The starting design was a 79-residue helical minibinder modelled against a bacterial PadR-family transcription regulator. It lay with its third helix across the target and its first helix against a neighbouring patch.

Target sequence: MRISPQTIAVLNALQKSSKGWTHGYELSKVTGLKSGTLYPILVRLHDEGWLEAKWEPSREQGRPPRHLYRITAAGSSESKEILQLGEAKRRTQRLAYER

Starting design: HREAERMMQRVLKGMDDVAAKEKYTKAELKREVQKVFDLFDEFEGIINKLNPKDRELFMHHLQALKGMFWDIKDDKARQ

The two are predicted to dock like this:
Amino acid sequence: MRISPQTIAVLNALQKSSKGWTHGYELSKVTGLKSGTLYPILVRLHDEGWLEAKWEPSREQGRPPRHLYRITAAGSSESKEILQLGEAKRRTQRLAYER
Amino acid sequence: HREAERMMQRVLKGMDDVAAKEKYTKAELKREVQKVFDLFDEFEGIINKLNPKDRELFMHHLQALKGMFWDIKDDKARQ
Repeated sequence: MRISPQTIAVLNALQKSSKGWTHGYELSKVTGLKSGTLYPILVRLHDEGWLEAKWEPSREQGRPPRHLYRITAAGSSESKEILQLGEAKRRTQRLAYER
Repeated sequence: HREAERMMQRVLKGMDDVAAKEKYTKAELKREVQKVFDLFDEFEGIINKLNPKDRELFMHHLQALKGMFWDIKDDKARQ
């Protein structure tokens, strides 16, 4: 599966979340991605089984619940492999670009 | 299905517009937040017309986006 740089950024952020759950606005701040880019990525990663999601109960009356996200074992393995391939690609592109 | 996806993109755009500005007066924030709440209502109206399976899916998305937007709204209100 082809993975965008933005998706890689999301996977990295989930990896760095100390085995904990994180929420969408936190991921948006950490990655710098707008919700319009971030949310579809989260949906796709969940559909692929690379992250899991659960509802956080409302913290106060009238406040809607939040979606929490955590990377799965499959997602962790795939993201590490993708990062290695991405690094190799950037090195090759850098050498080709250098005249 | 397509109408609901386009409406979701409009909602996401509205949320991002609120997030993009660093500072608001109280009156400005109230107006801009209300625009997004209106988009949520419009989205729900479209969702309610979908078949049960798609309705469940997009209602799930609507609730997730509301939760995220509440965090955005609270952050901007903190000043």

On helix 1, binder L12 packed on target S35 and G36, while D16 touched K34 and hydrogen bonded to S35 and the backbone there. On helix 3, binder H60 and Q63 met target W55, and H61, A64 and L65 gathered around target Y39. Binder M68, D71, I72 and D75 touched target Y25, W70 rested on the R63–P64 loop, and D71 formed salt bridges with target R63 and R66.

All structures and binding outcomes here were computed, not measured. Each round mutated the reference, meaning the best design so far, and was compared with it.

Round 1 made L12Y/D16S/Q63R, and predicted affinity fell. Binder Y12 reached target Y39 and P40, and R63 stayed on target W55. The shorter S16 still hydrogen bonded to target S35 but lost the bonds to the backbone, which may have outweighed the tyrosine's added packing.

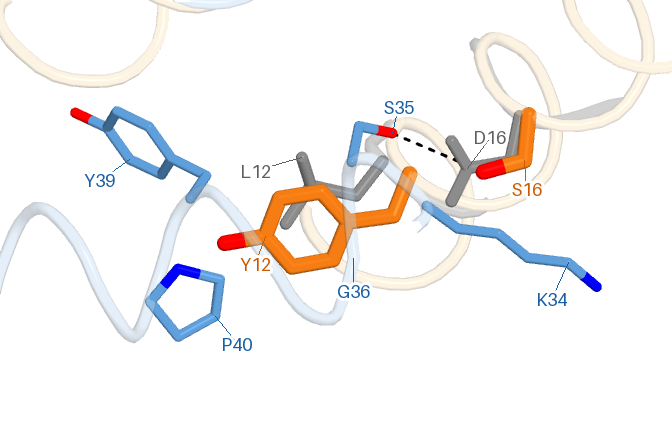
L12Y and D16S near target K34, S35, G36 and Y39, with old side chains gray, new ones orange and target residues blue. Only one of the repeated predictions is pictured each time, with dashes for its possible hydrogen bonds; the text counts only contacts that most of the models share.

Round 2, F37Y/H60F/Q63M, left predicted affinity about level, and the reference was unchanged. Binder F60 packed on target W55 and H67 as histidine had, M63 stayed on W55, and Y37 made no steady contact. The salt bridge from binder D74 to target R63 disappeared.

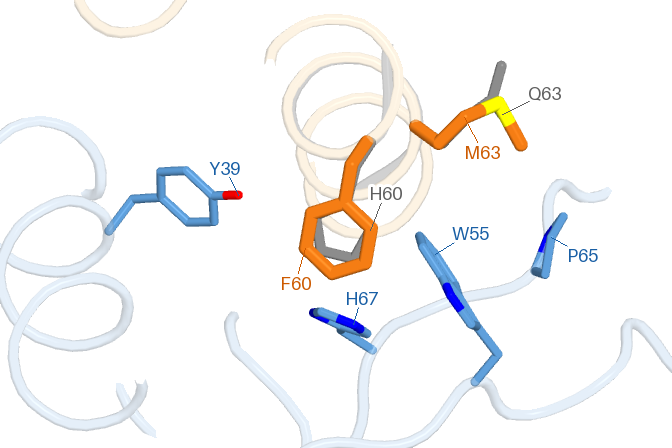
H60F and Q63M near target W55 and H67.

With H61I/W70Y/D75L in round 3, predicted affinity fell sharply, and no reliable pose emerged. Binder H61 and D75 had hydrogen bonded to target Y39 and Y25 respectively, which isoleucine and leucine side chains cannot do. Tyrosine also offered the target's loop a smaller ring than W70.

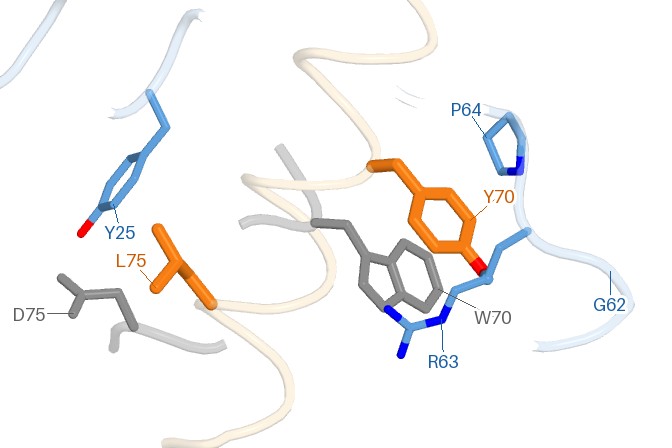
W70Y and D75L near target Y25, R63 and P64.

Round 4, A64F/L65A/I72Y, was predicted to bind far worse. Binder F64 reached target L42 and Y72 stayed on target Y25, but A65 lost target Y39. Binder H60 also came off target W55 and H67, suggesting that the bulky ring at 64 displaced this end of the helix.

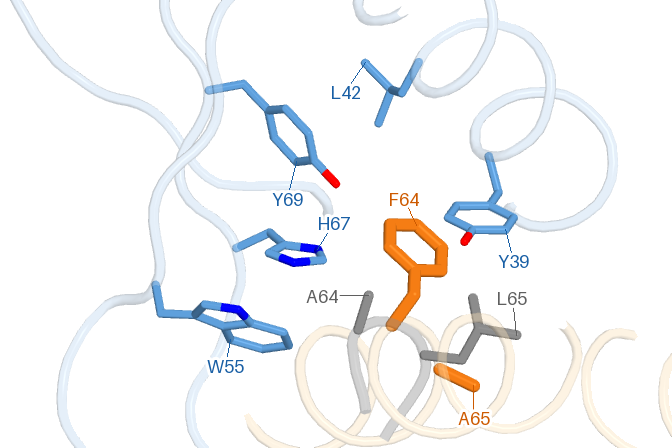
A64F and L65A near target Y39, L42 and W55.

In round 5, L12Q/L65K/D71N brought a large drop in predicted affinity, with no dependable pose. Polar side chains replaced the leucines that had packed on target S35, G36 and Y39, and N71 lacked the charge that had paired with target R63 and R66. Any of these could have been responsible.

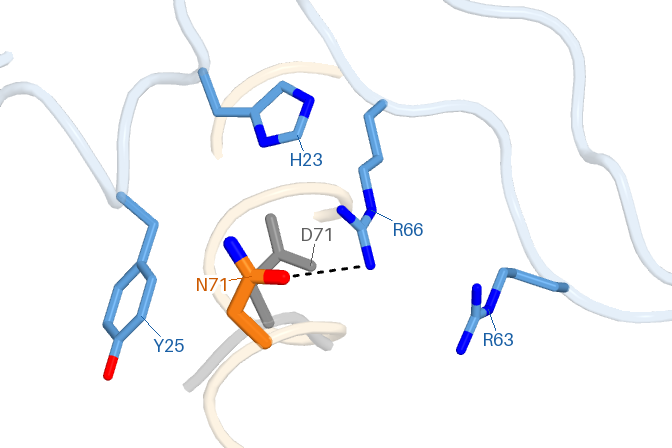
D71N near target Y25, R63 and R66.

Round 6 introduced Q9V/G67F/I72F and was predicted to bind worse. Binder V9 made no steady contact, F72 remained on target Y25, and F67 packed on target H23, R66 and H67. However, binder D71 lost its salt bridge to R66 and M68 left Y25, so the added rings may have crowded existing contacts.

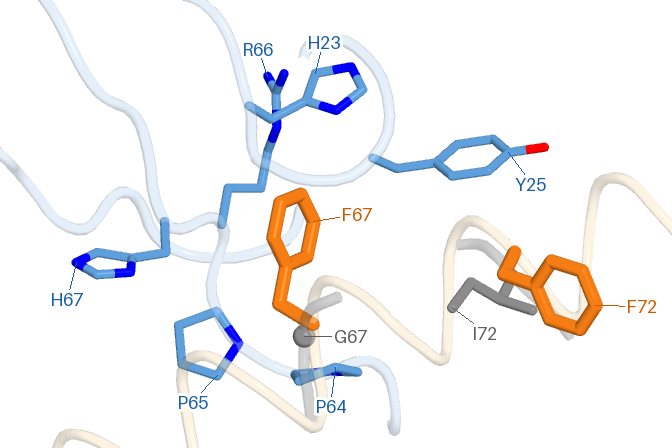
G67F and I72F near target H23, Y25, R66 and H67.

Round 7 made L12K/D16I/A64M, and predicted affinity fell steeply. The model could not place the binder with confidence. Plausibly, I16 could not replace the aspartate's hydrogen bonds at target S35 and G36, and K12 put a positive charge near target K34. M64 also needed more room beside target Y39.

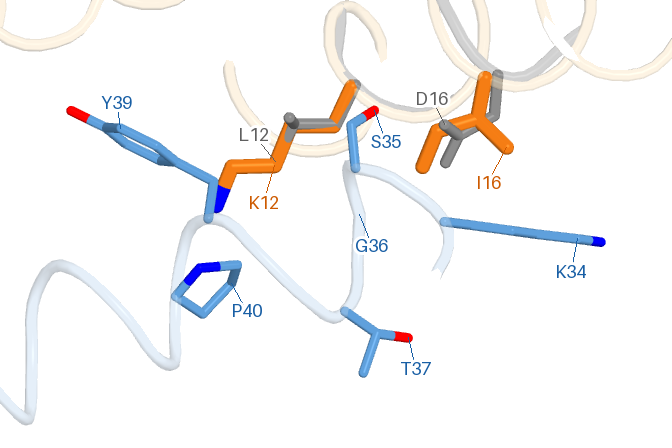
D16I and L12K near target K34, S35 and G36, with the variant laid onto the earlier pose.

L12P/L65V/D75E, in round 8, was predicted to bind much worse. The binder adopted a different pose, in which none of the new residues held a steady contact. Proline may have distorted helix 1, while the other mutations altered the binder's reach toward target Y39 and Y25.

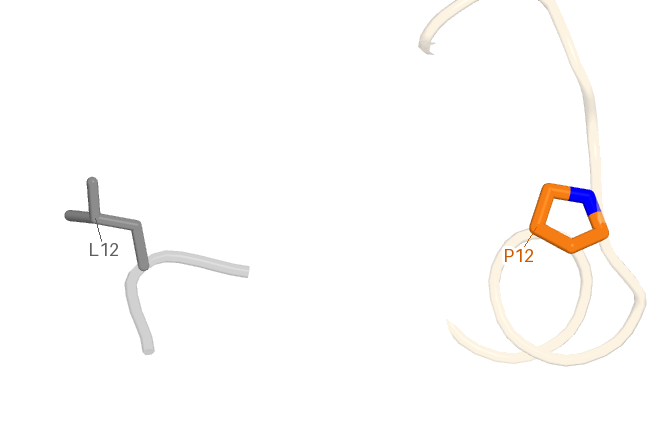
L12P, with the old binder laid onto the new pose and no target residue close enough to draw.

After M15R/K66Q/I72V in round 9, predicted affinity fell a long way and the pose shifted. Binder Q66 now hydrogen bonded to target S35 and Y39, far from the P64 that lysine had grazed. R15 made no steady contact, and V72 no longer touched target Y25. The new bonds thus belonged to a less favored arrangement.

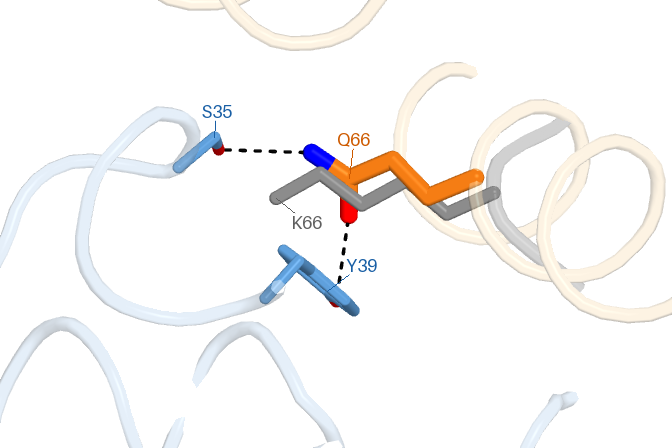
K66Q near target S35 and Y39, with the old binder laid onto the new pose.

Round 10 made L57I/H60F/A64V. Predicted affinity rose, and this became the reference. Where alanine had touched only target Y39, binder V64 also packed on W55 and H67, apparently filling the space among these rings. F60 kept histidine's partners and I57 had no steady contact. Valine was the likeliest contributor, although it was not tested alone.

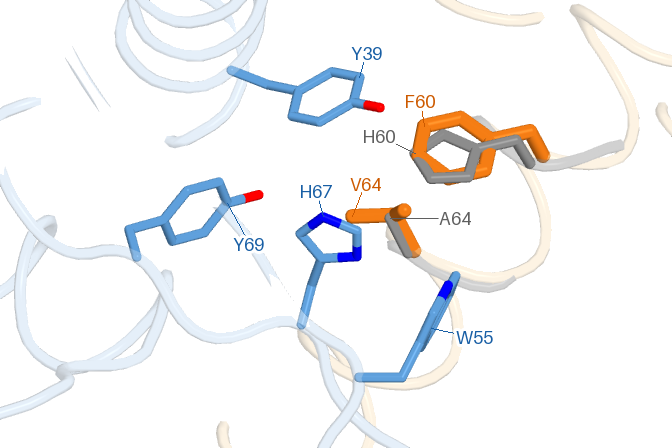
A64V and H60F near target Y39, W55 and H67.

Round 11, E22P/F37Y/Q63M, was predicted to bind better and was carried forward. Binder P22 and Y37 had no steady target contact, and D74 lost its salt bridge to target R63. M63 packed on target W55, whose indole may suit a nonpolar neighbour. F37Y and Q63M had been part of the neutral round 2, so the gain may have depended on P22 or the new background.

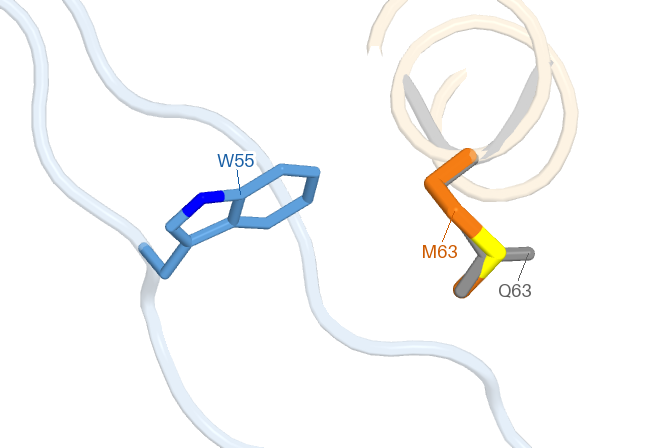
Q63M beside target W55.

With L65F/W70H/D75W in round 12, predicted affinity dropped heavily. Binder F65 still packed on target Y39, but the smaller H70 lost target G62, which W70 covered in the reference. W75 touched target Y25 without the aspartate's hydrogen bond, so aromatic bulk seemed a poor substitute there.

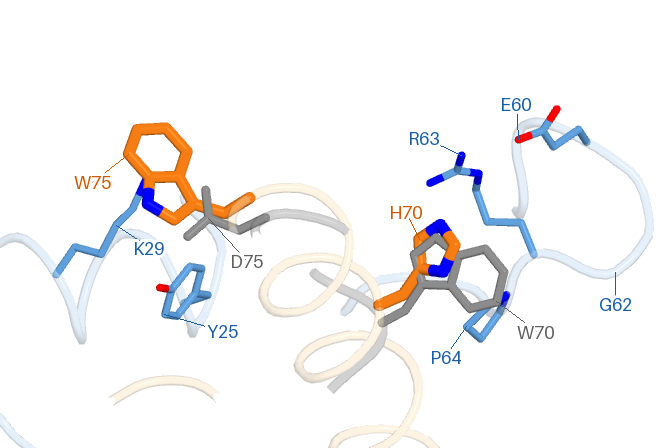
W70H and D75W near target Y25, G62, R63 and P64.

Round 13 made L12V/F60N/K76I and was predicted to bind worse. Binder V12 kept target G36 but lost S35, N60 left target H67 and only brushed W55, and I76 lost a marginal contact with target Y25. Thinner packing at both 12 and 60 could account for the decline.

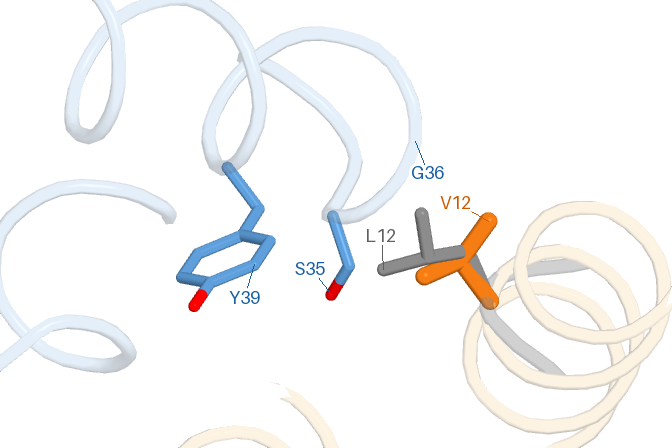
L12V near target S35, G36 and Y39.

In round 14, H1N/Q9N/E56K raised predicted affinity and became the reference. None of the new residues touched the target steadily, and binder Q9 had only grazed target G36. The contacts did not explain the gain.

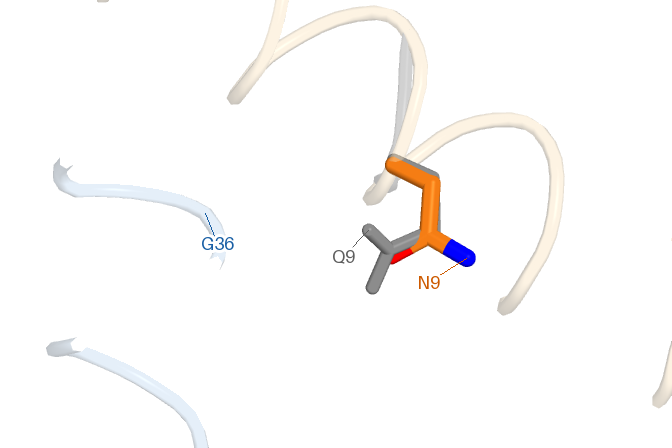
Q9N near target G36.

Round 15, V64W/L65I/D71Y, was predicted to bind far worse. Binder W64 hydrogen bonded to target Y69 but lost W55, and I65 lost target Y39. Y71 gave up the salt bridges to target R63 and R66 and the reference's hydrogen bond to H23. Binder L12 and D16 also lost hydrogen bonds to target S35, suggesting a disturbance across the interface.

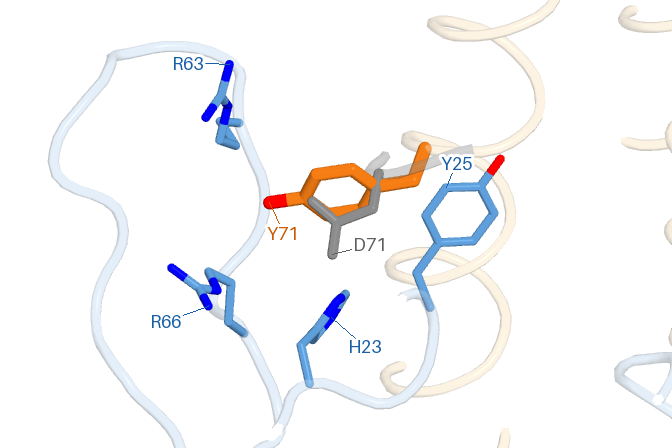
D71Y near target H23, Y25, R63 and R66.

Round 16 introduced V18F/V64A/I72M, and predicted affinity fell. Binder F18 had no steady contact and M72 stayed on target Y25, while A64 kept target Y39 and H67 but lost W55. This fitted the idea that valine filled the site better, without isolating its effect.

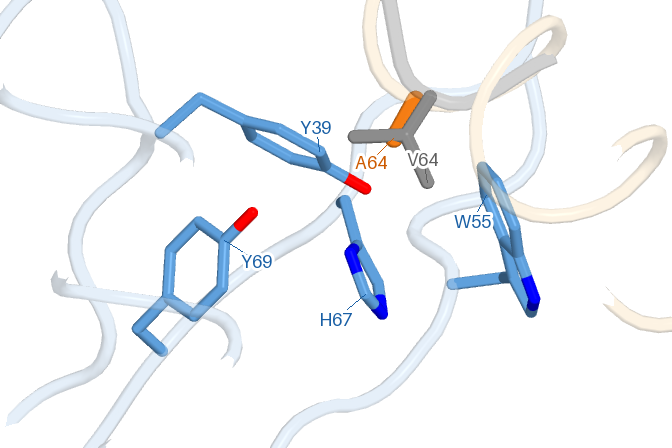
V64A near target Y39, W55 and H67.

F60Y/K66F/I72Q, in round 17, lowered predicted affinity greatly and gave no trustworthy pose. On the binder, it added a hydroxyl to the ring facing target W55 and H67, an aromatic near target P64 and a polar amide against target Y25. Their effects could not be separated.

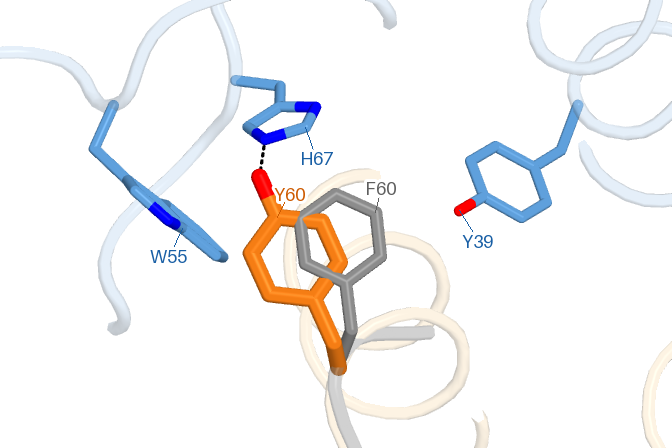
F60Y near target Y39, W55 and H67.

Round 18 made V64E/D71V/I72L and was predicted to bind much worse. Binder E64 hydrogen bonded to target Y39, H67 and Y69 but lost W55, while L72 stayed on target Y25. V71 could not form the aspartate's salt bridges or hydrogen bond. That loss, and the cost of burying a charge at 64, may have outweighed the new bonds.

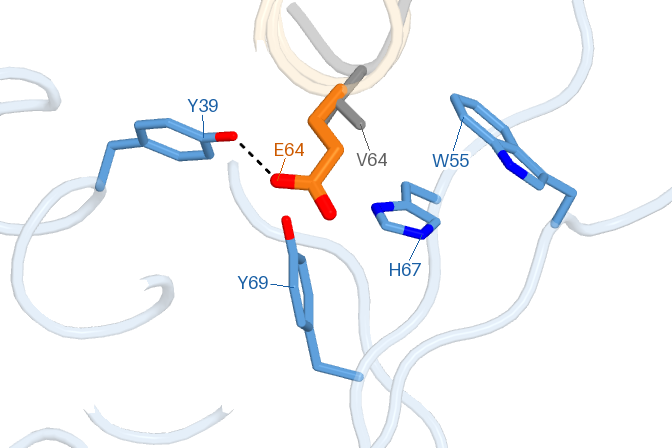
V64E near target Y39, W55, H67 and Y69.

The best design was the round 14 reference, carrying H1N/Q9N/E22P/F37Y/E56K/L57I/H60F/Q63M/A64V. It was predicted to bind far better than the start, with a confidently modelled interface.

Final design: NREAERMMNRVLKGMDDVAAKPKYTKAELKREVQKVYDLFDEFEGIINKLNPKDRKIFMFHLMVLKGMFWDIKDDKARQ

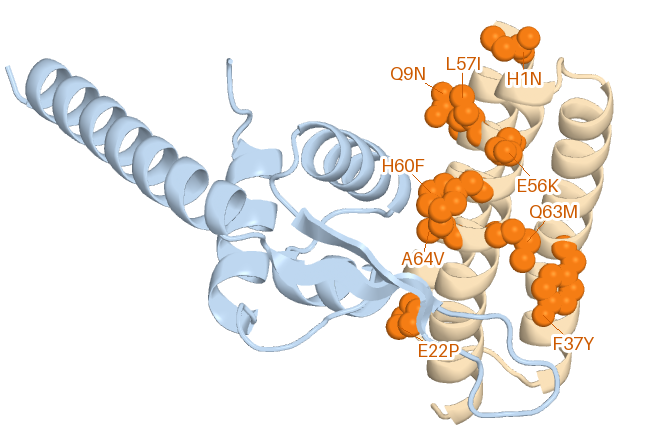
The final complex, with the target pale blue, the binder pale orange and side chains that differ from the start as orange spheres.

The predictions favored a close nonpolar fit around target Y39, W55 and H67, supplied by binder F60, M63, a compact V64 and L65, with H61 hydrogen bonding to Y39. At target S35 and G36, they favored leucine at 12 and a hydrogen-bonding aspartate at 16. Around target Y25 and the arginine loop, they favored the broad ring of W70, the negative charge of D71, the packing of I72 and the hydrogen bond from D75.

Because mutations came in groups, these preferences remained inferences. The predictions argued against large or charged residues at binder position 64, an aromatic at 67, and replacing the leucines at 12 and 65 or the aspartates at 16, 71 and 75. New contacts were not favored when they came at the expense of established ones.